How does a protein grip a surface that is greasy in the middle and charged around the edges? The target, a DNA-binding protein from Actinomycetes, offers strands lined with tryptophans and aliphatic side chains, bordered by glutamates, a lysine and loops bearing tyrosines. A binder must cover the nonpolar part without stranding polar groups away from water.

Target sequence: MQGEHTIRLHHTGSRLHGTNDPADGESRLTLDLSVSGAIATGTWKERTAPTGYYRGAVYHGTIQLVVSPHARGMNGRWLGFGKNFIVNSGDWHLEWLEA

Starting nanobody: QVQLVESGGGLVQAGGSLRLSCAVSGRTSSILLVGWFRQAPGKEREFVAGILWKGGPTYVADSAKGRFTISRDNAKNSVYLQMDSLKPEDTALYYCAAGTGFFAVDISDPDRYSYWGQGTQVTVSS

A model of the two together, with the target as the first chain:
């Protein structure tokens, strides 16, 4: 896949564990999700690369995703926590790249 | 990886305008956000404005709100900072920075950004 991040998901029982393989300057992501039916719910942690003006930061939050019935993907929303008790959220999409 | 090159800085009178450009090249597919920061002599780098790489909301620091606008030209892989109503206190070295990753948390934090340009000087005379 050109132009997209790749996350590897490992499904064991009712759990999904995800991680990426970051290149230099890219973040490291960990997903730890509990699956019930078509819904995956859990946490994420992201460590930014230790480059630039300041060293990398660790961010964490929650995420809930729904699996498409025919899909090759999941859609959902995330919450994350920044400095000074700021909360961010947004949409998030995954598309299946291989069977 | 990702390279960023700023341009458009210069000397301008108070009340004037400048448009800064940030040309982004390399592995742009990994970019989540682009931000402008500035650093005046003797001060820490401070956030000026930020934008999600693929589009979405923009963010502008309180000190620049109503005066500065950030935008992106998808065709040119460039991000712009339009600076209007410039004040002497806007004088600084302006940096373009790119952050990779998955979740746009804390966009005003320099630690969120992995790639930095060399900067372009903006000088506002009274």
């Amino acid at each position: 896949m050109q132009g997209e991040h790749t996350i590897r998901l490992h499904h064991t029982g009712s759990r999904l564990h995800g991680t990426n393989d970051p290149a230099d300057g890219e973040s490291r992501l960990t997903l730890d999700l509990s699956v019930s039916g078509a819904i995956a719910t859990g946490t994420w942690k992201e460590r930014t690369a230790p480059t630039g003006y300041y060293r990398g930061a660790v961010y964490h939050g929650t995420i809930q995703l729904v699996v498409s019935p025919h899909a090759r993907g999941m859609n959902g929303r995330w919450l994350g926590f920044g400095k000074n008790f700021i909360v961010n959220s947004g949409d998030w999409h995954l598309e299946w790249l291989e069977a | 990886q990702v390279q960023l090159v700023e341009s458009g800085g210069g000397l301008v009178q108070a009340g004037g305008s400048l448009r800064l450009s940030c040309a982004v090249s390399g592995r742009t597919s990994s970019i989540l956000l682009v931000g402008w920061f500035r650093q005046a002599p003797g001060k820490e780098r401070e956030f000026v404005a930020g934008i999600l790489w693929k589009g979405g909301p923009t963010y502008v620091a309180d000190s620049a709100k109503g005066r500065f606008t950030i935008s992106r030209d998808n065709a040119k892989n460039s991000v712009y900072l339009q600076m209007d109503s410039l004040k002497p206190e806007d004088t600084a070295l302006y940096y373009c920075a790119a952050g990779t990753g998955f979740f746009a948390v804390d966009i005003s934090d320099p630690d969120r950004y992995s790639y930095w340009g060399q900067g372009t000087q903006v000088t506002v005379s009274s």

Every structure and binding outcome here comes from computation, not measurement. Numbering runs sequentially along each chain, without an antibody scheme. Mutations are always in the binder, and the residues they contact are the target's. Each variant is compared with the template, the best design so far.

What happens when CDR3 takes phenylalanine 103 to leucine and tyrosine 115 to phenylalanine? Phe103 sits among target Leu29, Trp44, Ile63, Trp78 and Trp92, while Tyr115 hydrogen-bonds to the Asp24 backbone.

Prediction: The variant ties, and the template stays. Leu103 loses Leu29 and Ile63 but keeps the tryptophans, which may be enough. The Asp24 bond disappears at no evident cost.

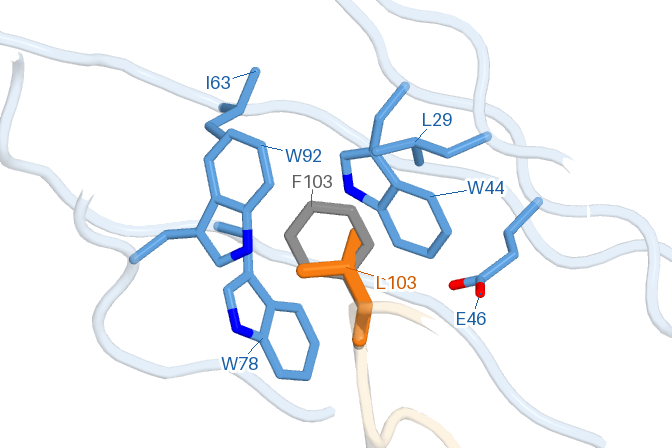
Phenylalanine 103 to leucine amid target Trp44, Trp78 and Trp92, with the old side chain gray, the new one orange and the target blue. Each close-up shows one of several predicted models, with close polar atoms joined by dashes; the text follows the consensus of the predictions, so the two can differ.

How about phenylalanine 103 to isoleucine with valine 105 to leucine? Val105, also in CDR3, lies against target Trp44, Tyr59, Trp78, Gly80 and Phe81.

Prediction: Again there is no real change. Ile103 retains the tryptophans, and Leu105 keeps valine's partners and adds Asn88. This patch seems to accept several hydrophobic shapes.

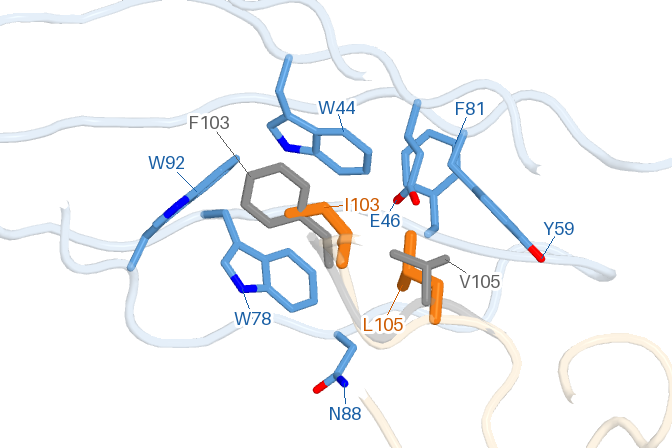
Valine 105 to leucine and phenylalanine 103 to isoleucine near target Trp44, Tyr59 and Trp78.

What follows from aspartate 106 to glycine and tyrosine 115 to valine? These CDR3 residues hydrogen-bond to the backbones of target Lys83 and Asp24, respectively, and Asp106 also contacts Tyr59 and Gly82.

Prediction: The predicted loss is large, with no reliable bound arrangement. Glycine may loosen the loop, but the two mutations cannot be judged separately.

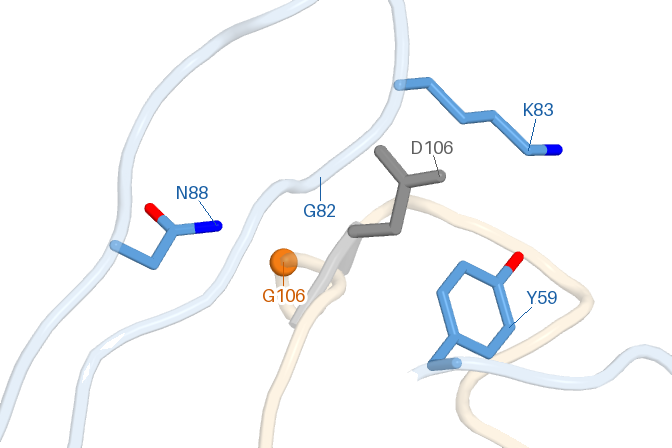
Aspartate 106 to glycine beside target Tyr59, Gly82 and Lys83.

Consider threonine 100 to leucine, aspartate 106 to serine, aspartate 111 to serine and arginine 112 to serine, all in CDR3. Thr100 touches target Glu26, Asp106 meets Lys83, Asp111 contacts Thr48 and Tyr54, and Arg112 pairs with Glu46. How does this variant compare?

Prediction: It comes out far behind, and the model cannot place it with confidence. Removing three charged side chains together may strip too much support from the loop.

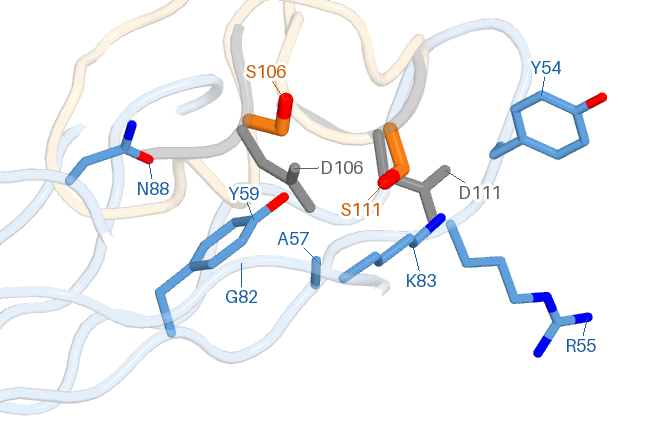
Aspartate 106 to serine and aspartate 111 to serine, overlaid on the template's pose, near target Tyr54, Tyr59 and Lys83.

What does leucine 52 to tyrosine do? This CDR2 leucine has no consistent target partner.

Prediction: The result is level with the template. Tyr52 only grazes target Trp78, probably too lightly to matter.

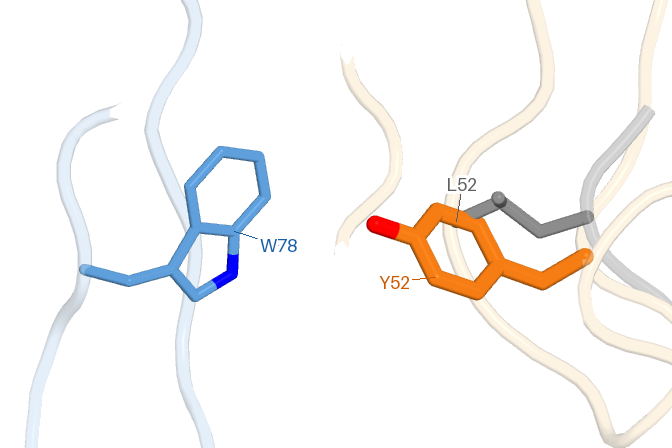
Leucine 52 to tyrosine near target Trp78.

Suppose CDR3 receives threonine 100 to valine, glycine 101 to arginine, phenylalanine 102 to methionine and tyrosine 113 to glutamate. Thr100 touches target Glu26, Gly101 bonds to His5, and Tyr113 brushes Thr51. Phe102 nestles among His5, Ile7, Asn20, Leu29, Glu46 and Trp92. What is expected?

Prediction: A large loss, with no dependable docking geometry. Losing the enclosed ring is a plausible cause, though any of the four could contribute.

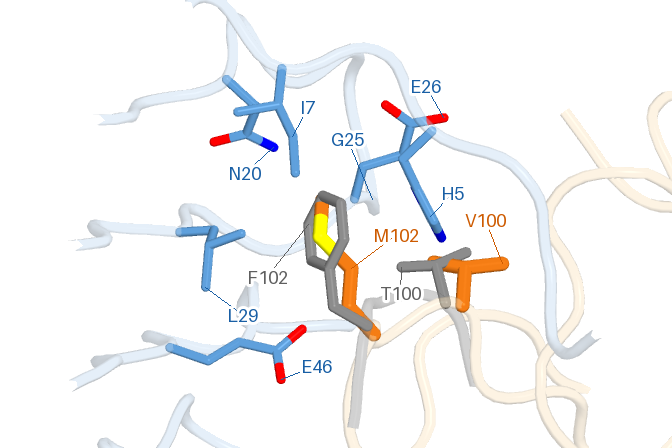
Phenylalanine 102 to methionine and threonine 100 to valine near target His5, Ile7, Glu26 and Leu29.

Pro110 in CDR3 rests on target Tyr54. What comes of proline 110 to isoleucine?

Prediction: This is a predicted gain, and the variant becomes the template. Ile110 still rests on Tyr54, so its own contacts do not explain the result. The loop may settle differently, since binder Ala104 and Val105 gain backbone hydrogen bonds to target Asn88.

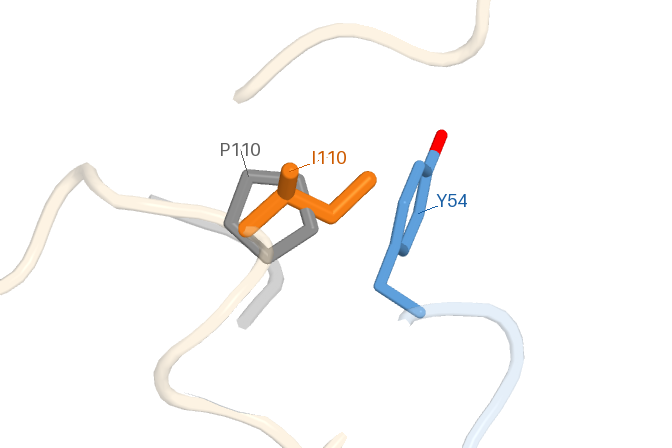
Proline 110 to isoleucine against target Tyr54.

What about threonine 100 to valine with aspartate 109 to lysine? In CDR3, Thr100 now hydrogen-bonds to target Gly25 and Ser27, while Asp109 bonds to Tyr59 and forms a salt bridge with Lys83.

Prediction: The variant neither gains nor loses. Val100 keeps backbone bonding to Ser27, and Lys109 barely reaches Tyr59 and Asn84. The lost salt bridge may be worth little, as is common for exposed ion pairs.

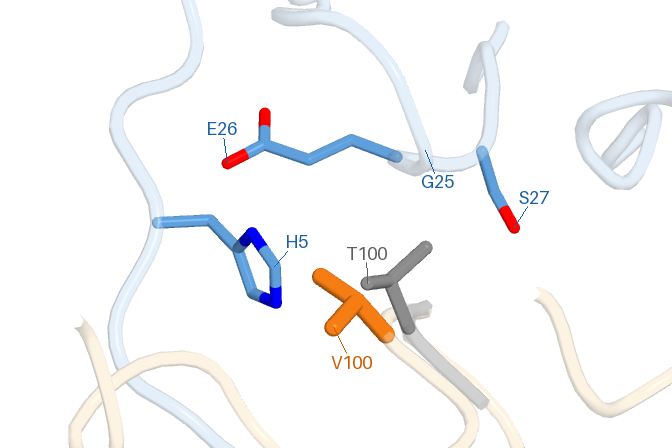
Threonine 100 to valine beside target Gly25, Glu26 and Ser27.

Where do alanine 104 to glycine and aspartate 106 to serine lead? The backbone of CDR3 Ala104 bonds to target Asn88, and Asp106 now leans on Ile86.

Prediction: The variant comes out behind. Ser106 shifts to Tyr59, and binder residues 103 to 105 lose backbone bonds to target Glu46 and Asn88. Two smaller residues may leave this stretch too flexible.

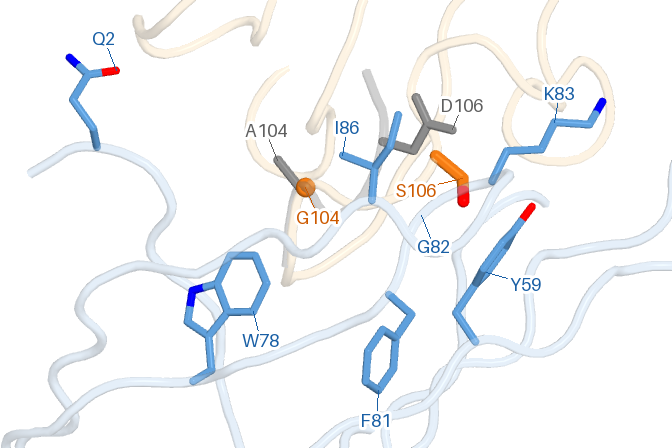
Aspartate 106 to serine and alanine 104 to glycine near target Tyr59, Trp78 and Ile86.

How does leucine 52 to tyrosine fare alongside arginine 112 to leucine? Leu52 still lacks a partner, while CDR3 Arg112 forms a salt bridge with target Glu46 and lies against Thr48 and Tyr59.

Prediction: The predicted gain is large, and both mutations enter the template. Tyr52 reaches target Met1, and Leu112 keeps Tyr59 while giving up the salt bridge. Leucine may cover that ring without the cost of shielding a charge from water. Tyr52 alone was neutral earlier, which points toward Leu112, although the two could cooperate.

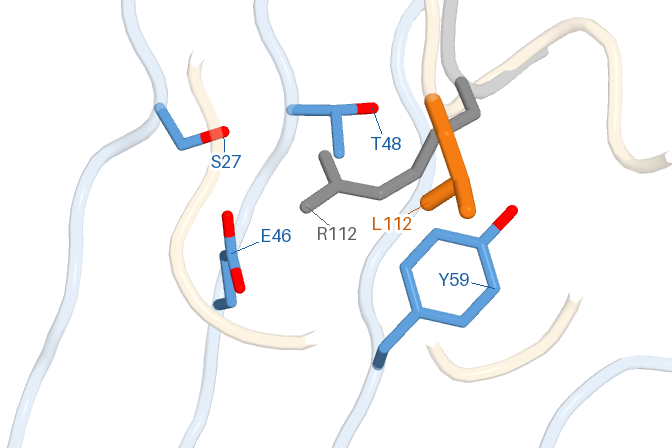
Arginine 112 to leucine near target Glu46, Thr48 and Tyr59.

Take arginine 27 to methionine and leucine 32 to tyrosine in CDR1, plus glycine 55 to asparagine and glycine 56 to lysine in CDR2. Arg27 pairs with target Glu26, Leu32 touches Gln2, and both glycines skim Met1. What results?

Prediction: The variant falls far behind. Tyr32 moves to Gly3, the other three make no lasting contact, and binder Tyr52 and Lys54 let go of target Met1 and Glu4. The lost charge pairs or a disturbed CDR2 turn could be responsible.

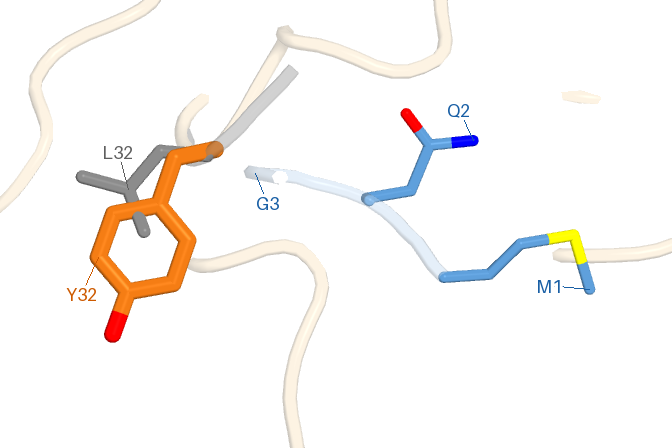
Leucine 32 to tyrosine beside target Met1, Gln2 and Gly3.

What is the effect of phenylalanine 102 to arginine alone? The CDR3 ring now contacts target His5, Ile7, Asn20, Ser27, Leu29 and Glu46.

Prediction: It brings a large predicted loss. Arg102 hydrogen-bonds to His5 and reaches Trp92, but loses Ile7 and Ser27 and forms no salt bridge with Glu46. A flexible, charged chain probably fits poorly where a flat ring sat.

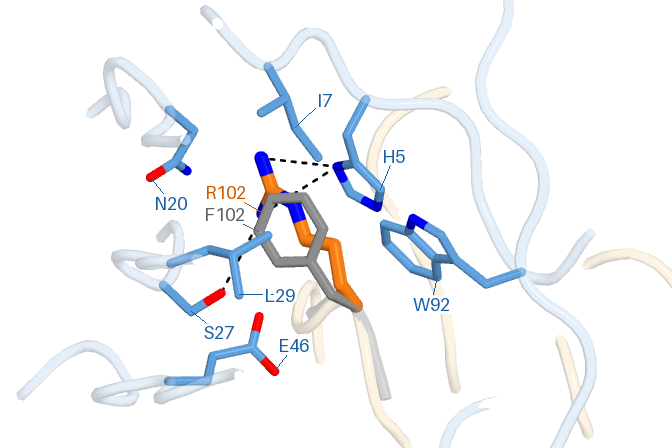
Phenylalanine 102 to arginine among target His5, Ile7, Leu29 and Glu46.

And phenylalanine 102 to leucine with tyrosine 115 to phenylalanine? Phe102 occupies that same pocket, and Tyr115 still bonds to target Asp24.

Prediction: This variant also trails by a wide margin. Leu102 keeps His5 and Leu29 but misses Ile7, Asn20 and Ser27, and Phe115 drops the Asp24 bond. Since Phe115 appeared earlier in a neutral variant, an underfilled pocket is the likelier cause.

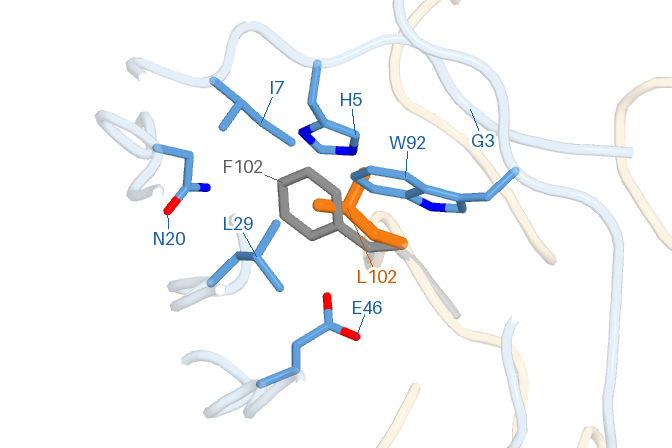
Phenylalanine 102 to leucine near target His5, Ile7, Asn20 and Leu29.

Now combine isoleucine 31 to aspartate, tyrosine 52 to leucine, aspartate 109 to glutamate and aspartate 111 to valine. CDR1 Ile31 grazes target Gly3, Tyr52 touches Met1, and both CDR3 aspartates pair with Lys83. Which way does it go?

Prediction: The outcome is a large loss. Asp31 barely meets His5, and Leu52 loses Met1. Glu109 keeps its salt bridge but not its Tyr59 bond, while Val111 trades Lys83 for Tyr59. Contacts with target Gln2 and Glu4 also vanish, so the cost may be spread over several sites.

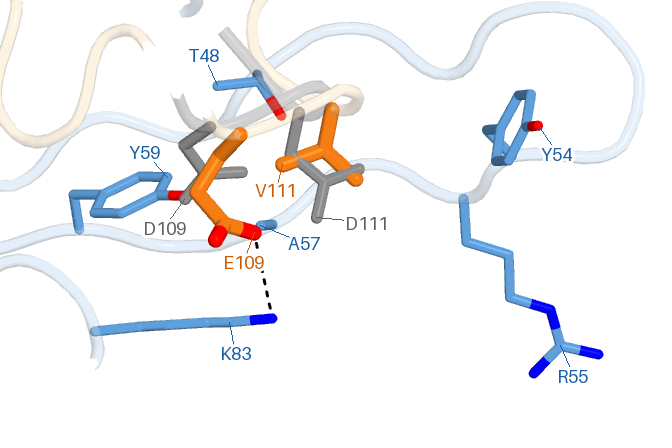
Aspartate 111 to valine and aspartate 109 to glutamate near target Ala57, Tyr59 and Lys83.

What of leucine 33 to asparagine in CDR1, with glycine 101 to proline, alanine 104 to valine and isoleucine 110 to proline in CDR3? Leu33 has no regular partner, Gly101 skims target His5, Ser27 and Glu46, Ala104 bonds to Asn88, and Ile110 rests on Tyr54.

Prediction: The variant comes out ahead, and all four carry forward. Pro101 makes a backbone bond to His5, Val104 and Pro110 keep their predecessors' partners, and Asn33 stays out of contact. Framework Gln39 and Glu44 gain bonds to target Tyr53. A stiffer CDR3 may help, but no single mutation can be credited, and proline's return shows that Ile110 is not required.

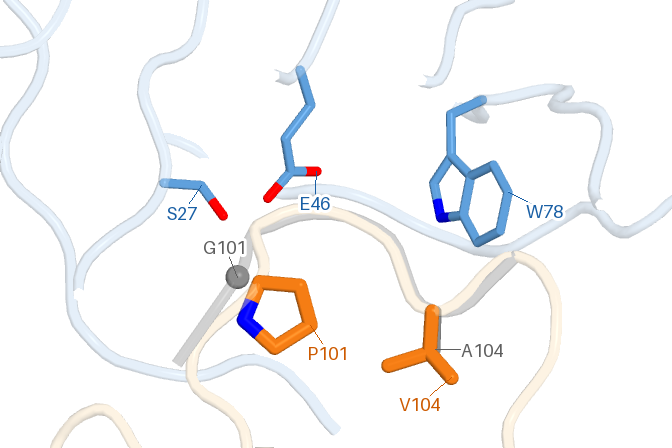
Glycine 101 to proline and alanine 104 to valine near target Ser27, Glu46 and Trp78.

How do serine 29 to arginine and phenylalanine 103 to tyrosine compare with this template? CDR1 Ser29 lies against target Glu4, bonded backbone to backbone, and Phe103 sits among the tryptophans.

Prediction: They leave things about even. Arg29 adds a salt bridge to Glu4, perhaps too exposed to count for much. Tyr103 loses Ile63 but preserves the tryptophan contacts.

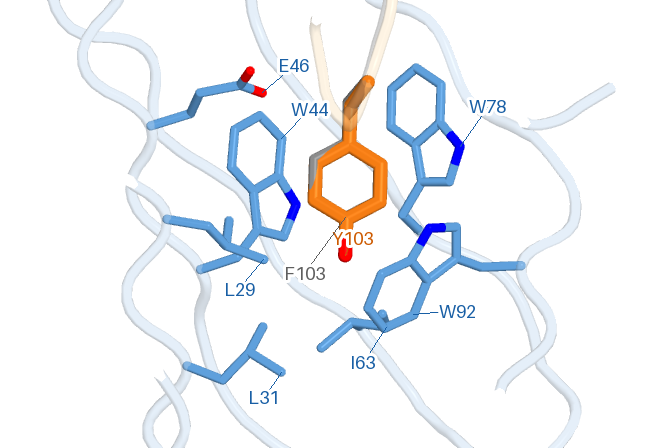
Phenylalanine 103 to tyrosine among target Trp44, Ile63, Trp78 and Trp92.

What happens with tyrosine 115 to threonine by itself? The CDR3 tyrosine hydrogen-bonds to the target Asp24 backbone.

Prediction: There is no appreciable change. Thr115 leaves the interface, and binder Ser114 loses its bond to target Gly25, suggesting that this edge contributes little.

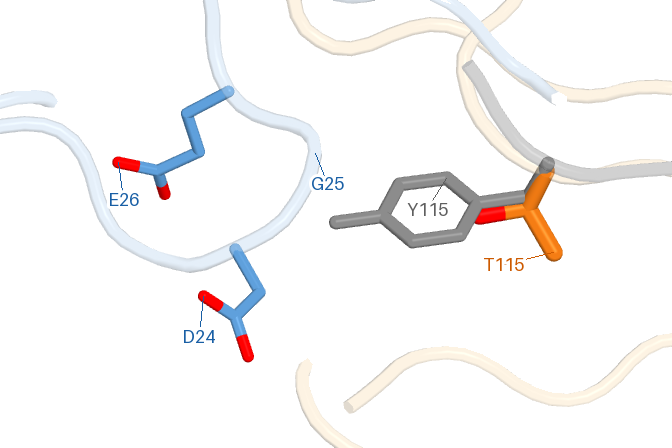
Tyrosine 115 to threonine near target Asp24, Gly25 and Glu26.

What does phenylalanine 103 to serine do? The ring contacts target Leu29, Ile63 and all three tryptophans.

Prediction: It gives a predicted loss. Ser103 still touches Trp44 and Trp78 and hydrogen-bonds to Trp92. It probably lacks the nonpolar bulk that leucine, isoleucine and tyrosine supply.

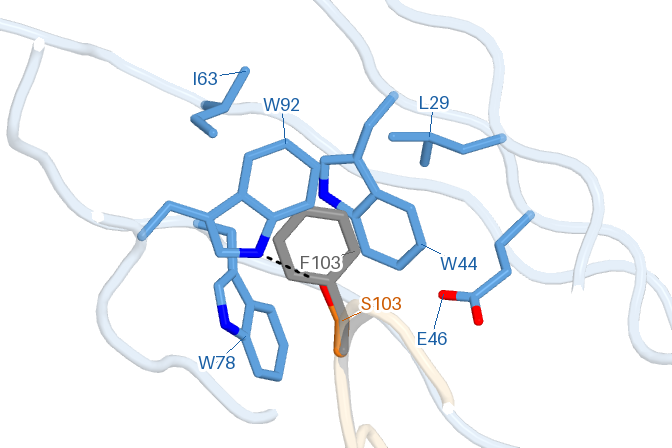
Phenylalanine 103 to serine among target Leu29, Trp44, Trp78 and Trp92.

The best design overall is the template that introduced Pro101. It differs from the start at Asn33, Tyr52, Pro101, Val104 and Leu112, and comes out far ahead of it in the prediction, with a confidently modelled interface.

Final sequence: QVQLVESGGGLVQAGGSLRLSCAVSGRTSSILNVGWFRQAPGKEREFVAGIYWKGGPTYVADSAKGRFTISRDNAKNSVYLQMDSLKPEDTALYYCAAGTPFFVVDISDPDLYSYWGQGTQVTVSS

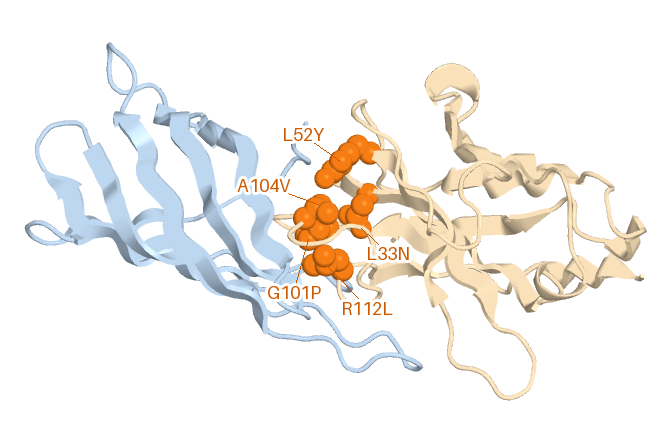
The final complex, with the target pale blue, the binder pale orange and side chains that differ from the start as orange spheres.

For this target, the predictions favor a hydrophobic CDR3 that also hydrogen-bonds through its backbone to target His5, Glu46 and Asn88. Binder position 102 does best as phenylalanine, in the pocket lined by target His5, Ile7, Asn20 and Leu29. Position 103 needs a sizeable, mostly nonpolar side chain against the tryptophans, and 105 takes valine or leucine. At 112, leucine on target Tyr59 appears preferable to arginine paired with Glu46. The aspartates at 106 and 111 are worth keeping, although their replacements only ever lose in combination with other mutations.

Positions 29, 100, 109 and 115 look more forgiving, and an extra salt bridge at the rim brings no evident predicted benefit. The changes to avoid are replacing the ring at 102, shrinking 103 to a small polar residue, and introducing glycine at 104 or 106.